Q: The target is a putative tRNA (adenine(37)-N6)-methyltransferase, possibly just one domain of it, with this sequence: MNHESYAFKQIGVIRTRFTSQEGTPIQACMASEETGTVEVFPDYADGLLDIEGFSHLHLIYAFHGVGTGALRVKPYLDTVEHGIFATRAPKRPNPVGLSVVRLLAVRGNILEIAGVDMLDGTPLLDIKPYIPSLDTRDADRIGWYADRLRREGVVLADGRFDSKVER

The starting binder is a 75-residue minibinder: SVLEELIEELKKMNFRGSYFEIFSIAEKYYEKAKSEGKSEEAEILAEVLDIFMIGDIAIAGLRLLVKKYKEFKAQ

Predicted structure:
């Protein structure tokens, strides 16, 4: 018995600067917020009306590829499997990603953004405004991530996972 | 070194590709480092691969790879 499938359209492309011989000194990379663009295809550009009024946007995008996912995953530095939905790992039944980015400027169908961590050429599926009263929750338990994030301190101290630590 | 080979392959792609493609290439070199007994490089690659698996933050994973390669080369 097959469950229902849903088809989604790509509405644009995410472009990032980590795509070429733009190797920067590692310390400069750690000190700066990555910027890039969202290029919304002309057929969908009318949907950008009023987008400039929002400082932050959710991007919903695809980890495109052959798409065979798993329901269990063992991180390379762990000895224990986790259920895929208790992780953010990309090899999942529907390989989609979620990120919150800062909107810097709008030029027609091009959005300049900051806080980008997607690969250049990532297919964009949707955009929604980030609205703190709707989107922010006080999480008091983060499962196995509590231990893991402590061990990854240097990378995570760059603020990618904890954008609110400086409160 | 295994890390150098990985970096050169990613440079040929201009660090572009699908997430799965980049992840698969990194996995290939992780397995190569293990099979050749290059423990330090295998540990570095395990750290990098885990960033890709823990979060959906691909650039952070690539940044860590570049950082660790430069540190490894400077030894």
């Amino acid at each position: 018995m097959n469950h229902e499938s849903y088809a989604f359209k790509q509405i644009g492309v995410i472009r990032t600067r980590f795509t070429s011989q733009e190797g920067t000194p590692i310390q400069a990379c750690m000190a700066s917020e990555e910027t890039g663009t969202v290029e919304v295809f002309p057929d969908y550009a009318d949907g950008l009306l009023d987008i400039e009024g929002f400082s932050h946007l959710h991007l919903i995008y695809a980890f495109h590829g052959v798409g065979t996912g798993a329901l269990r995953v063992k991180p390379y530095l762990d000895t224990v499997e986790h259920g895929i939905f208790a992780t953010r790992a990309p090899k999942r039944p529907n390989p989609v990603g979620l990120s919150v980015v800062r909107l810097l400027a709008v030029r027609g169908n091009i959005l300049e953004i900051a806080g980008v961590d997607m690969l250049d050429g990532t297919p964009l599926l949707d955009i929604k405004p980030y609205i703190p009263s709707l989107d922010t929750r006080d999480a008091d338990r983060i499962g196995w991530y509590a231990d893991r994030l402590r061990r990854e301190g240097v990378v995570l101290a760059d603020g990618r996972f904890d954008s609110k630590v400086e409160r | 070194s295994v890390l150098e080979e990985l970096i050169e392959e990613l440079k040929k792609m201009n660090f572009r590709g699908s997430y799965f493609e980049i992840f698969s290439i990194a996995e290939k070199y992780y397995e190569k480092a293990k099979s050749e007994g290059k423990s330090e490089e295998a540990e570095i690659l395990a750290e990098v691969l885990d960033i890709f698996m823990i979060g959906d933050i691909a650039i952070a994973g690539l940044r860590l790879l570049v950082k660790k390669y430069k540190e490894f080369k400077a030894q």

What is the site like?

A: It is mostly loops. The target offers nonpolar surfaces at Phe18, Phe63, Tyr76 and Leu119, and charges at Arg88, Asp117 and Arg148. All structures and outcomes here are computed, not measured.

Q: Each trial alters the running best, initially the starting binder. What would you anticipate from leucine in place of Phe23 and phenylalanine in place of Ile59?

A: Essentially no predicted change. Position 23 lets go of target Tyr76, while the ring at 59 trades target Thr16 and Met118 for Phe18. Neither is kept.

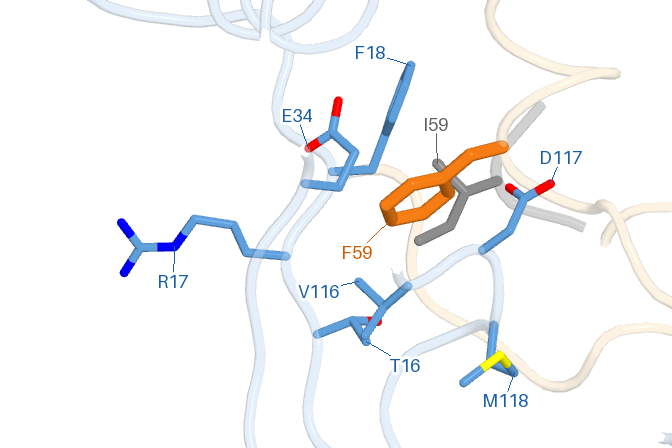
Phenylalanine in place of Ile59 near target Phe18 and Asp117, with the old side chain gray, the new orange and the target blue. Only one of the repeated predictions is pictured each time, with dashes for its possible hydrogen bonds; some don't hold up in repeat predictions, and the text doesn't count them.

Q: Do glutamate in place of Phe15, alanine in place of Asp56, glycine in place of Ala58 and isoleucine in place of Leu64 favour binding or disfavour it?

A: Neither, the prediction suggests. Position 15 leaves target Phe18 and position 56 loses its salt bridge to target Arg88. New packing in the shifted pose, including Ile64 against target Val155, may compensate.

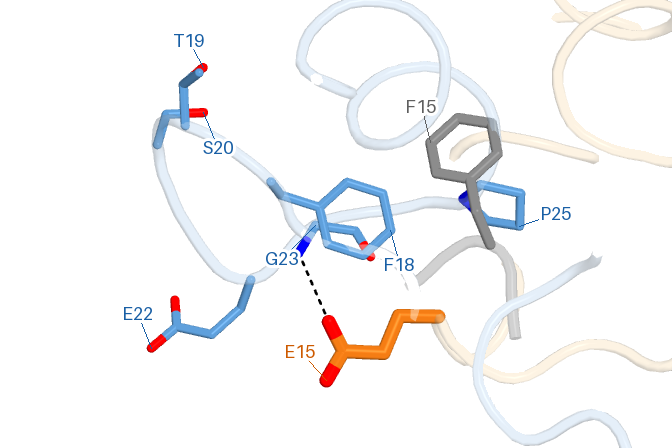
Glutamate in place of Phe15, with target Phe18, Gly23 and Pro25.

Q: Does the binder attach better with valine in place of Phe15 and glutamate in place of Ile51?

A: No, about as before in the model. Valine misses target Phe18, and Glu51 sits near the like-charged target Glu152. The contacts don't explain why this costs so little.

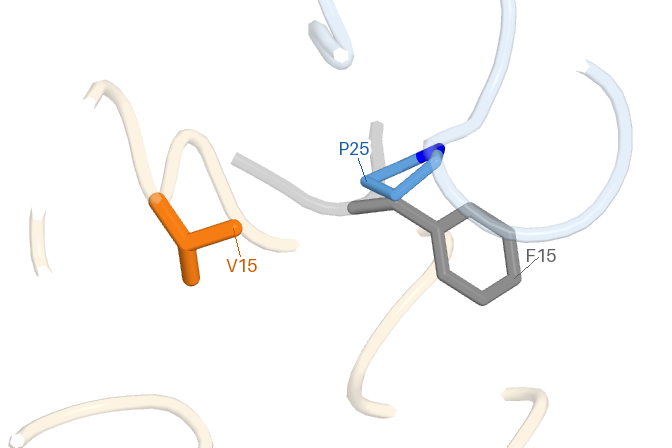
Valine in place of Phe15 near target Pro25, with the old binder laid onto the new pose.

Q: Tighter, looser or the same with tyrosine in place of Phe23, aspartate in place of Leu49, asparagine in place of Asp56 and threonine in place of Ile57?

A: Predicted looser, with no reliable pose. Phe23 and Leu49 pack on target Tyr76 in the running best, so added polarity there may be unwelcome.

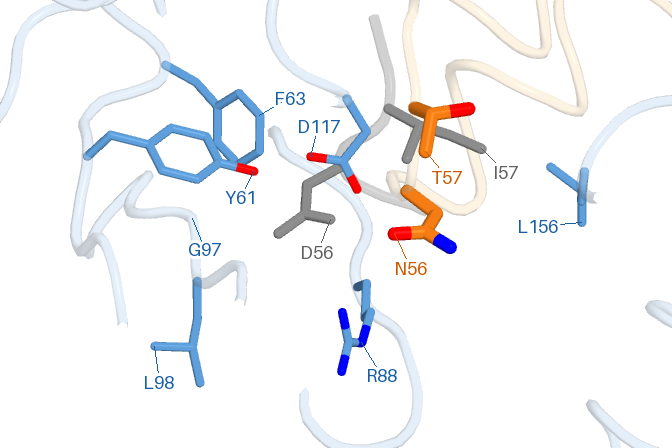
Asparagine in place of Asp56 and threonine in place of Ile57, with target Arg88 and Asp117.

Q: What do you expect from methionine in place of Arg16 and leucine in place of Ile54?

A: Essentially no predicted change. Methionine cannot retain the salt bridge to target Asp120, and leucine preserves nonpolar character, but the pose is too uncertain to interpret. The starting binder remains the running best.

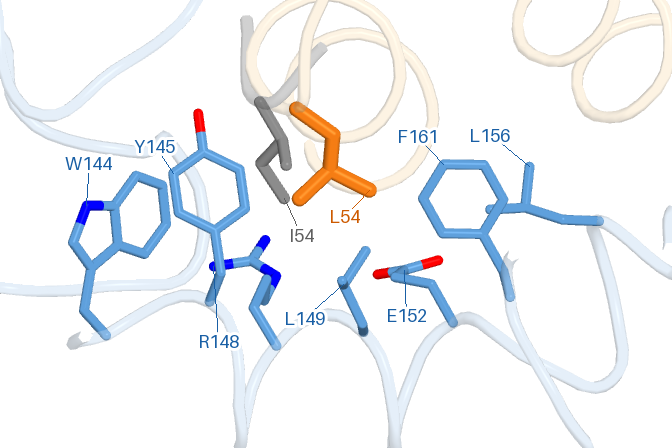
Leucine in place of Ile54, with target Tyr145 and Arg148.

Q: Is binding favoured by tryptophan in place of Phe15 and aspartate in place of Gly55?

A: It is, by prediction, and this becomes the running best. Tryptophan keeps an aromatic ring against target Phe18. Where glycine only grazed target Arg88, Asp55 hydrogen-bonds to it through its backbone and forms a salt bridge with target Arg148. The pose shifts, and either replacement could be responsible.

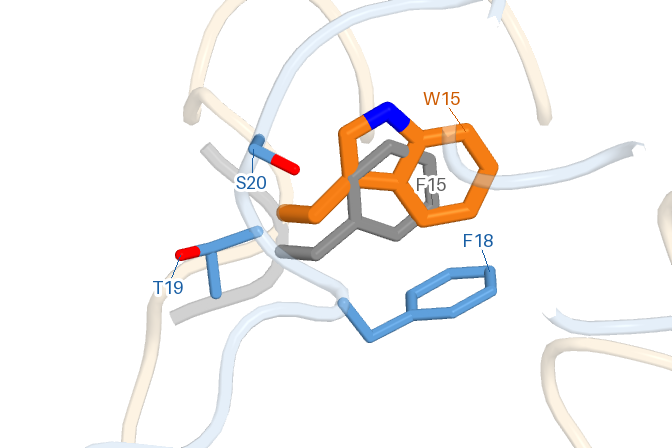
Tryptophan in place of Phe15 beside target Phe18, Thr19 and Ser20.

Q: Is attachment better with valine in place of Ser18, phenylalanine in place of Tyr30, arginine in place of Glu43 and glycine in place of Glu47?

A: No, it is predicted to be far weaker, and the binder's placement is uncertain. The original residues touch target His64, Tyr76 and Leu77, but no single cause stands out.

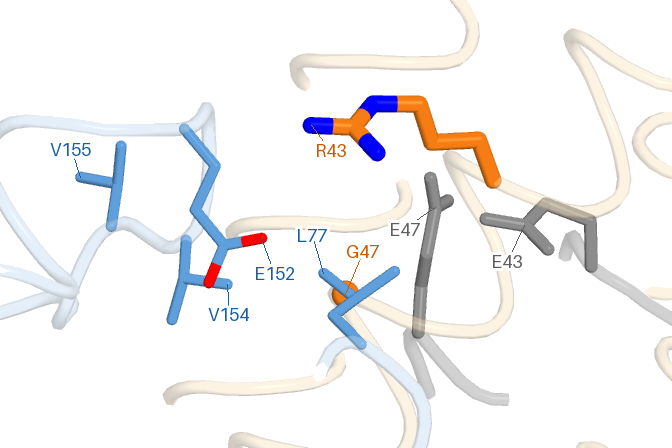
Glycine in place of Glu47 and arginine in place of Glu43, with target Leu77 and Val155.

Q: Your verdict on serine in place of Asn14, leucine in place of Phe20, valine in place of Asp50 and glutamate in place of Ile54?

A: Much looser in the prediction, with no dependable pose. Asp50 hydrogen-bonds to the backbone of target Tyr76 and Leu77 and pairs with target Arg148, which valine's side chain cannot do. Glutamate also puts charge where Ile54 packs on target Pro75 and Trp144.

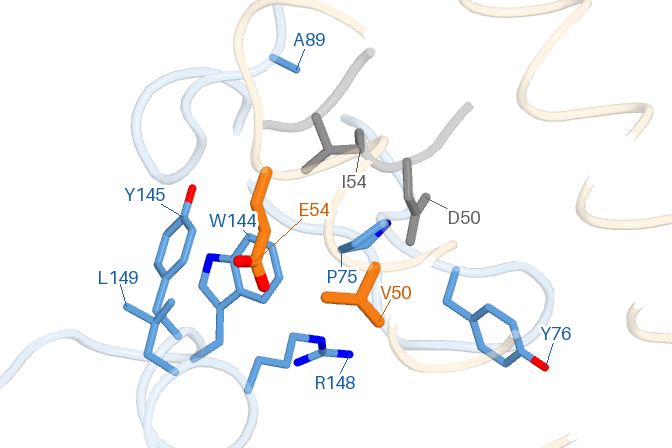
Glutamate in place of Ile54 and valine in place of Asp50, with target Pro75, Tyr76 and Arg148.

Q: What would you anticipate from serine in place of Trp15, leucine in place of Tyr19, serine in place of Phe20 and isoleucine in place of Ala58?

A: A predicted decline. Both serines find hydrogen bonds to the target backbone, but three aromatic rings are gone. Position 15 leaves target Phe18, and position 19 loses its bonds to target His64 and Leu119.

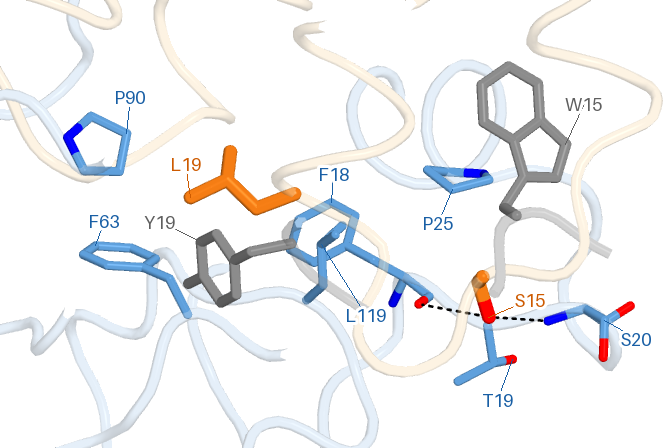
Leucine in place of Tyr19 and serine in place of Trp15, with target Phe18, Phe63 and Leu119.

Q: Do leucine in place of Phe23, glycine in place of Ala46, glycine in place of Asp56 and leucine in place of Ile59 favour binding?

A: They favour it greatly in the model, giving a new running best. The first three reduce their own contacts, while Leu59 adds target Thr16, Leu119 and a backbone hydrogen bond with target Asp117. The pose shifts, and binder Tyr30 bonds to the backbone of target Tyr76. Smaller side chains may let the binder settle in, though no replacement is isolated.

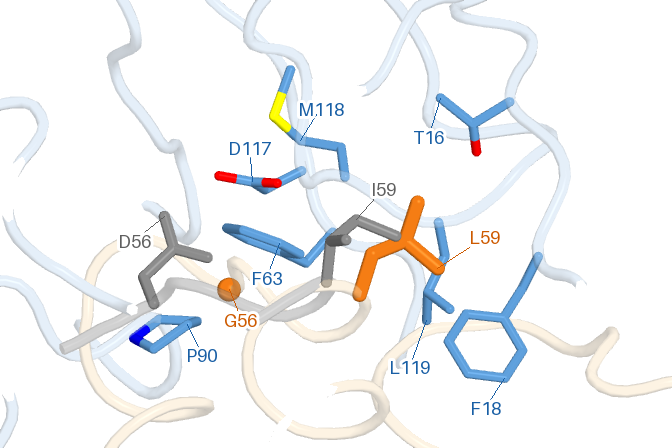
Leucine in place of Ile59 and glycine in place of Asp56, with target Phe18, Phe63 and Asp117.

Q: Does it attach better with valine in place of Ile57 and glutamine in place of Leu59?

A: No, less well by prediction. Valine still touches target Asp117. Glutamine hydrogen-bonds to target Thr16 but gives up target Phe18, Met118 and Leu119, suggesting that this spot prefers nonpolar packing.

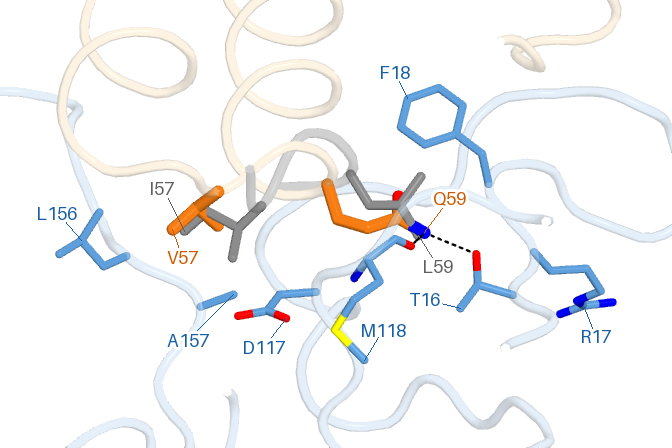
Glutamine in place of Leu59 and valine in place of Ile57, with target Thr16, Phe18 and Asp117.

Q: Tighter or looser with methionine in place of Ile22, arginine in place of Glu43, glutamate in place of Asp50 and leucine in place of Arg63?

A: Predicted far looser. Leu63 forfeits salt bridges to target Glu34 and Asp117. Glu50 still pairs with target Arg148 but loses the bond to target Tyr76, and binder Asp55 sheds hydrogen bonds as the pose moves.

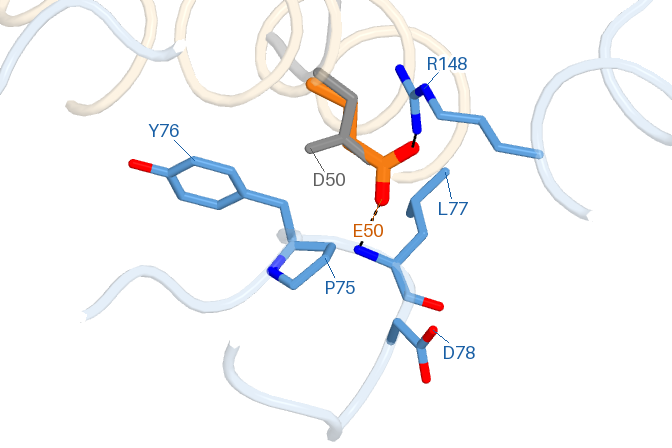
Glutamate in place of Asp50, with target Tyr76, Leu77 and Arg148.

Q: What do you expect from phenylalanine in place of Trp15, tyrosine in place of Phe20, glutamate in place of Asp50 and proline in place of Ala58?

A: A large predicted decline. Proline has no amide hydrogen, and the backbone bond to target Asp117 disappears. Glu50 keeps its main polar contacts, yet the pose shifts and binder Asp55 again loses bonds, so the longer acid may displace the binder.

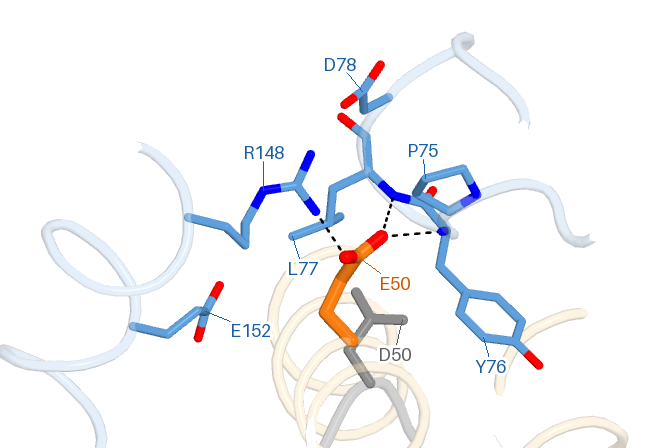
Glutamate in place of Asp50, with target Pro75, Tyr76, Leu77 and Arg148.

Q: Do valine in place of Phe20 and glutamate in place of Ala58 favour or disfavour binding?

A: The prediction is favourable, and both enter the running best. Position 20 moves from target Phe63 to Gly65 and Val66, and binder Tyr19 also reaches that valine. Glu58 keeps alanine's contacts with target Asp117 and Leu119, so its contribution is unclear.

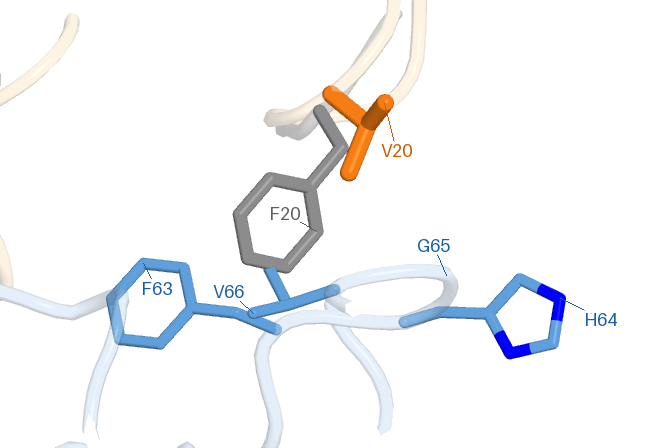
Valine in place of Phe20, with target Phe63, Gly65 and Val66.

Q: Is attachment better with phenylalanine in place of Asp55 and glycine in place of Glu58?

A: No, it is modelled as far weaker. Asp55 now pairs with target Arg88 and bonds to the backbone of target Leu98, and phenylalanine abandons both for target Leu149 and Leu156. Gly58 loses the bond to target Asp117, but glycine there was tolerated in an earlier trial, pointing tentatively to position 55.

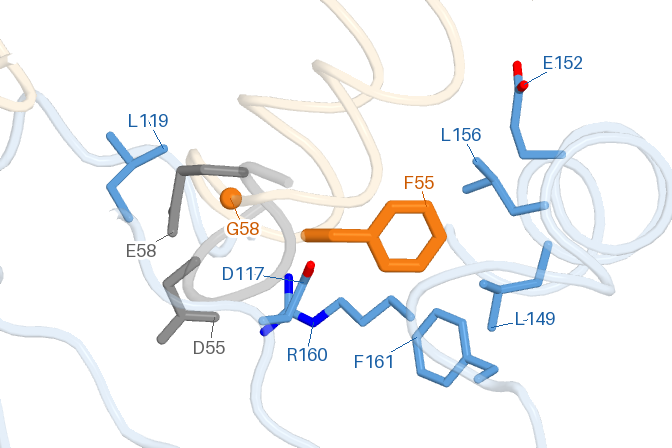
Phenylalanine in place of Asp55 and glycine in place of Glu58, with target Asp117, Leu149 and Leu156 and the old binder laid onto the new pose.

Q: Your verdict on histidine in place of Leu59 and histidine in place of Lys70?

A: Much looser, as computed. Position 70 hardly meets the target either way. His59 gains hydrogen bonds to target Glu34 and Met118 but stops packing on target Thr16 and Leu119. As with glutamine, polar bonds seem a poor exchange here.

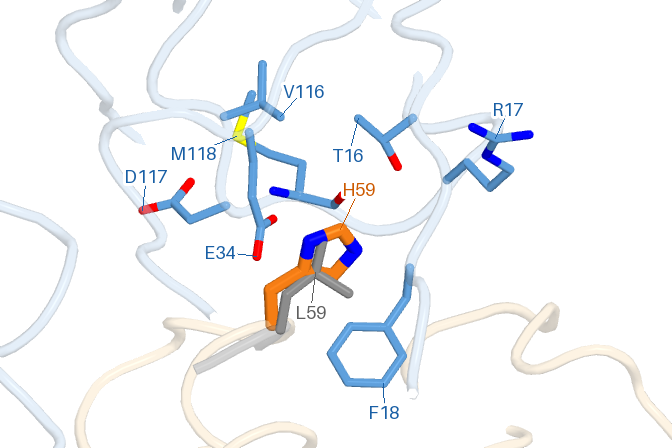
Histidine in place of Leu59, with target Thr16, Glu34 and Met118.

Q: What would you anticipate from alanine in place of Gly46 and tyrosine in place of Glu58?

A: A large predicted decline. Ala46 adds packing on target Tyr76 and Leu77, and Tyr58 on target Phe63, but binder Tyr30 loses its bond to target Tyr76. Crowding is possible, though the contacts don't settle it.

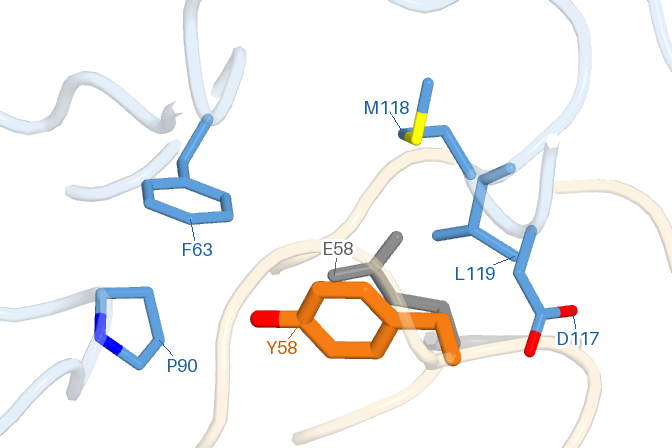
Tyrosine in place of Glu58, with target Phe63, Asp117 and Leu119.

Q: Is binding favoured by leucine in place of Tyr19 and glutamine in place of Ile54?

A: It is strongly disfavoured in the prediction. Leu19 trades target Val66 for Leu119, and Gln54 loses isoleucine's packing against target Tyr145 and Phe161. Either could matter.

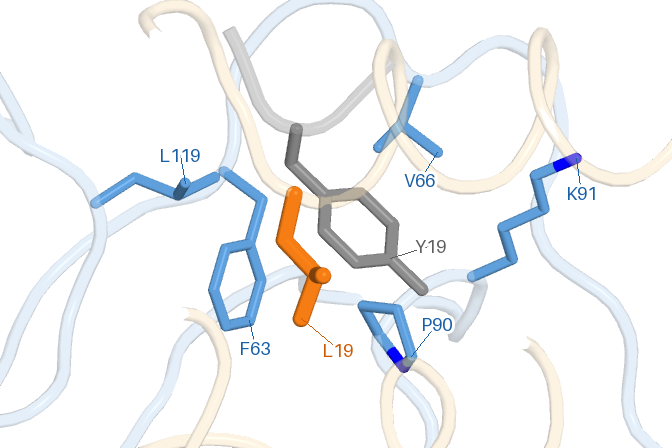
Leucine in place of Tyr19, with target Phe63, Val66 and Leu119.

Q: Which design is best overall?

A: The one carrying Trp15, Val20, Leu23, Gly46, Asp55, Gly56, Glu58 and Leu59. It has a confidently modelled interface and is predicted to bind far better than the start: SVLEELIEELKKMNWRGSYVEILSIAEKYYEKAKSEGKSEEAEILGEVLDIFMIDGIELAGLRLLVKKYKEFKAQ

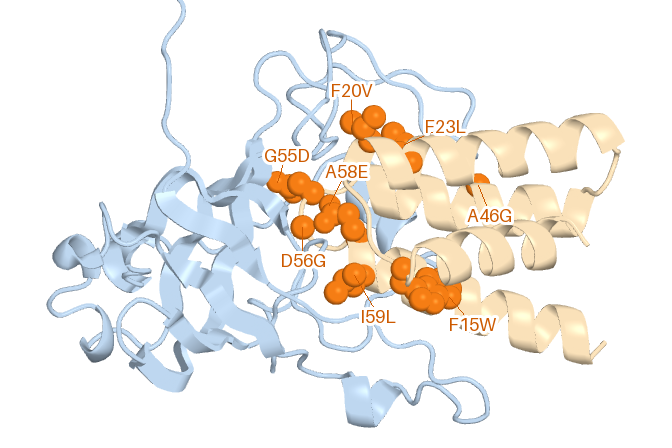
The final complex, target pale blue and binder pale orange, with side chains that differ from the start as orange spheres.

Q: What does this target want from a binder?

A: The predictions favour short acids at binder positions 50 and 55, pairing with target Arg148 and Arg88 while bonding to nearby backbone. They favour nonpolar side chains at 54 and 59, against target Tyr145 and Phe18, and tyrosine at 19 against target Phe63. Binder Tyr30 holds target Tyr76, Arg63 meets the target's acids, and the backbone at 58 and 59 bonds to target Asp117. Glycine at 46 and 56 and valine at 20 accompany predicted gains.

The predictions argue against polar replacements at 54 or 59, replacing either aspartate, and proline or a bulky ring at 58. Since every trial combines replacements, each of these preferences is an inference.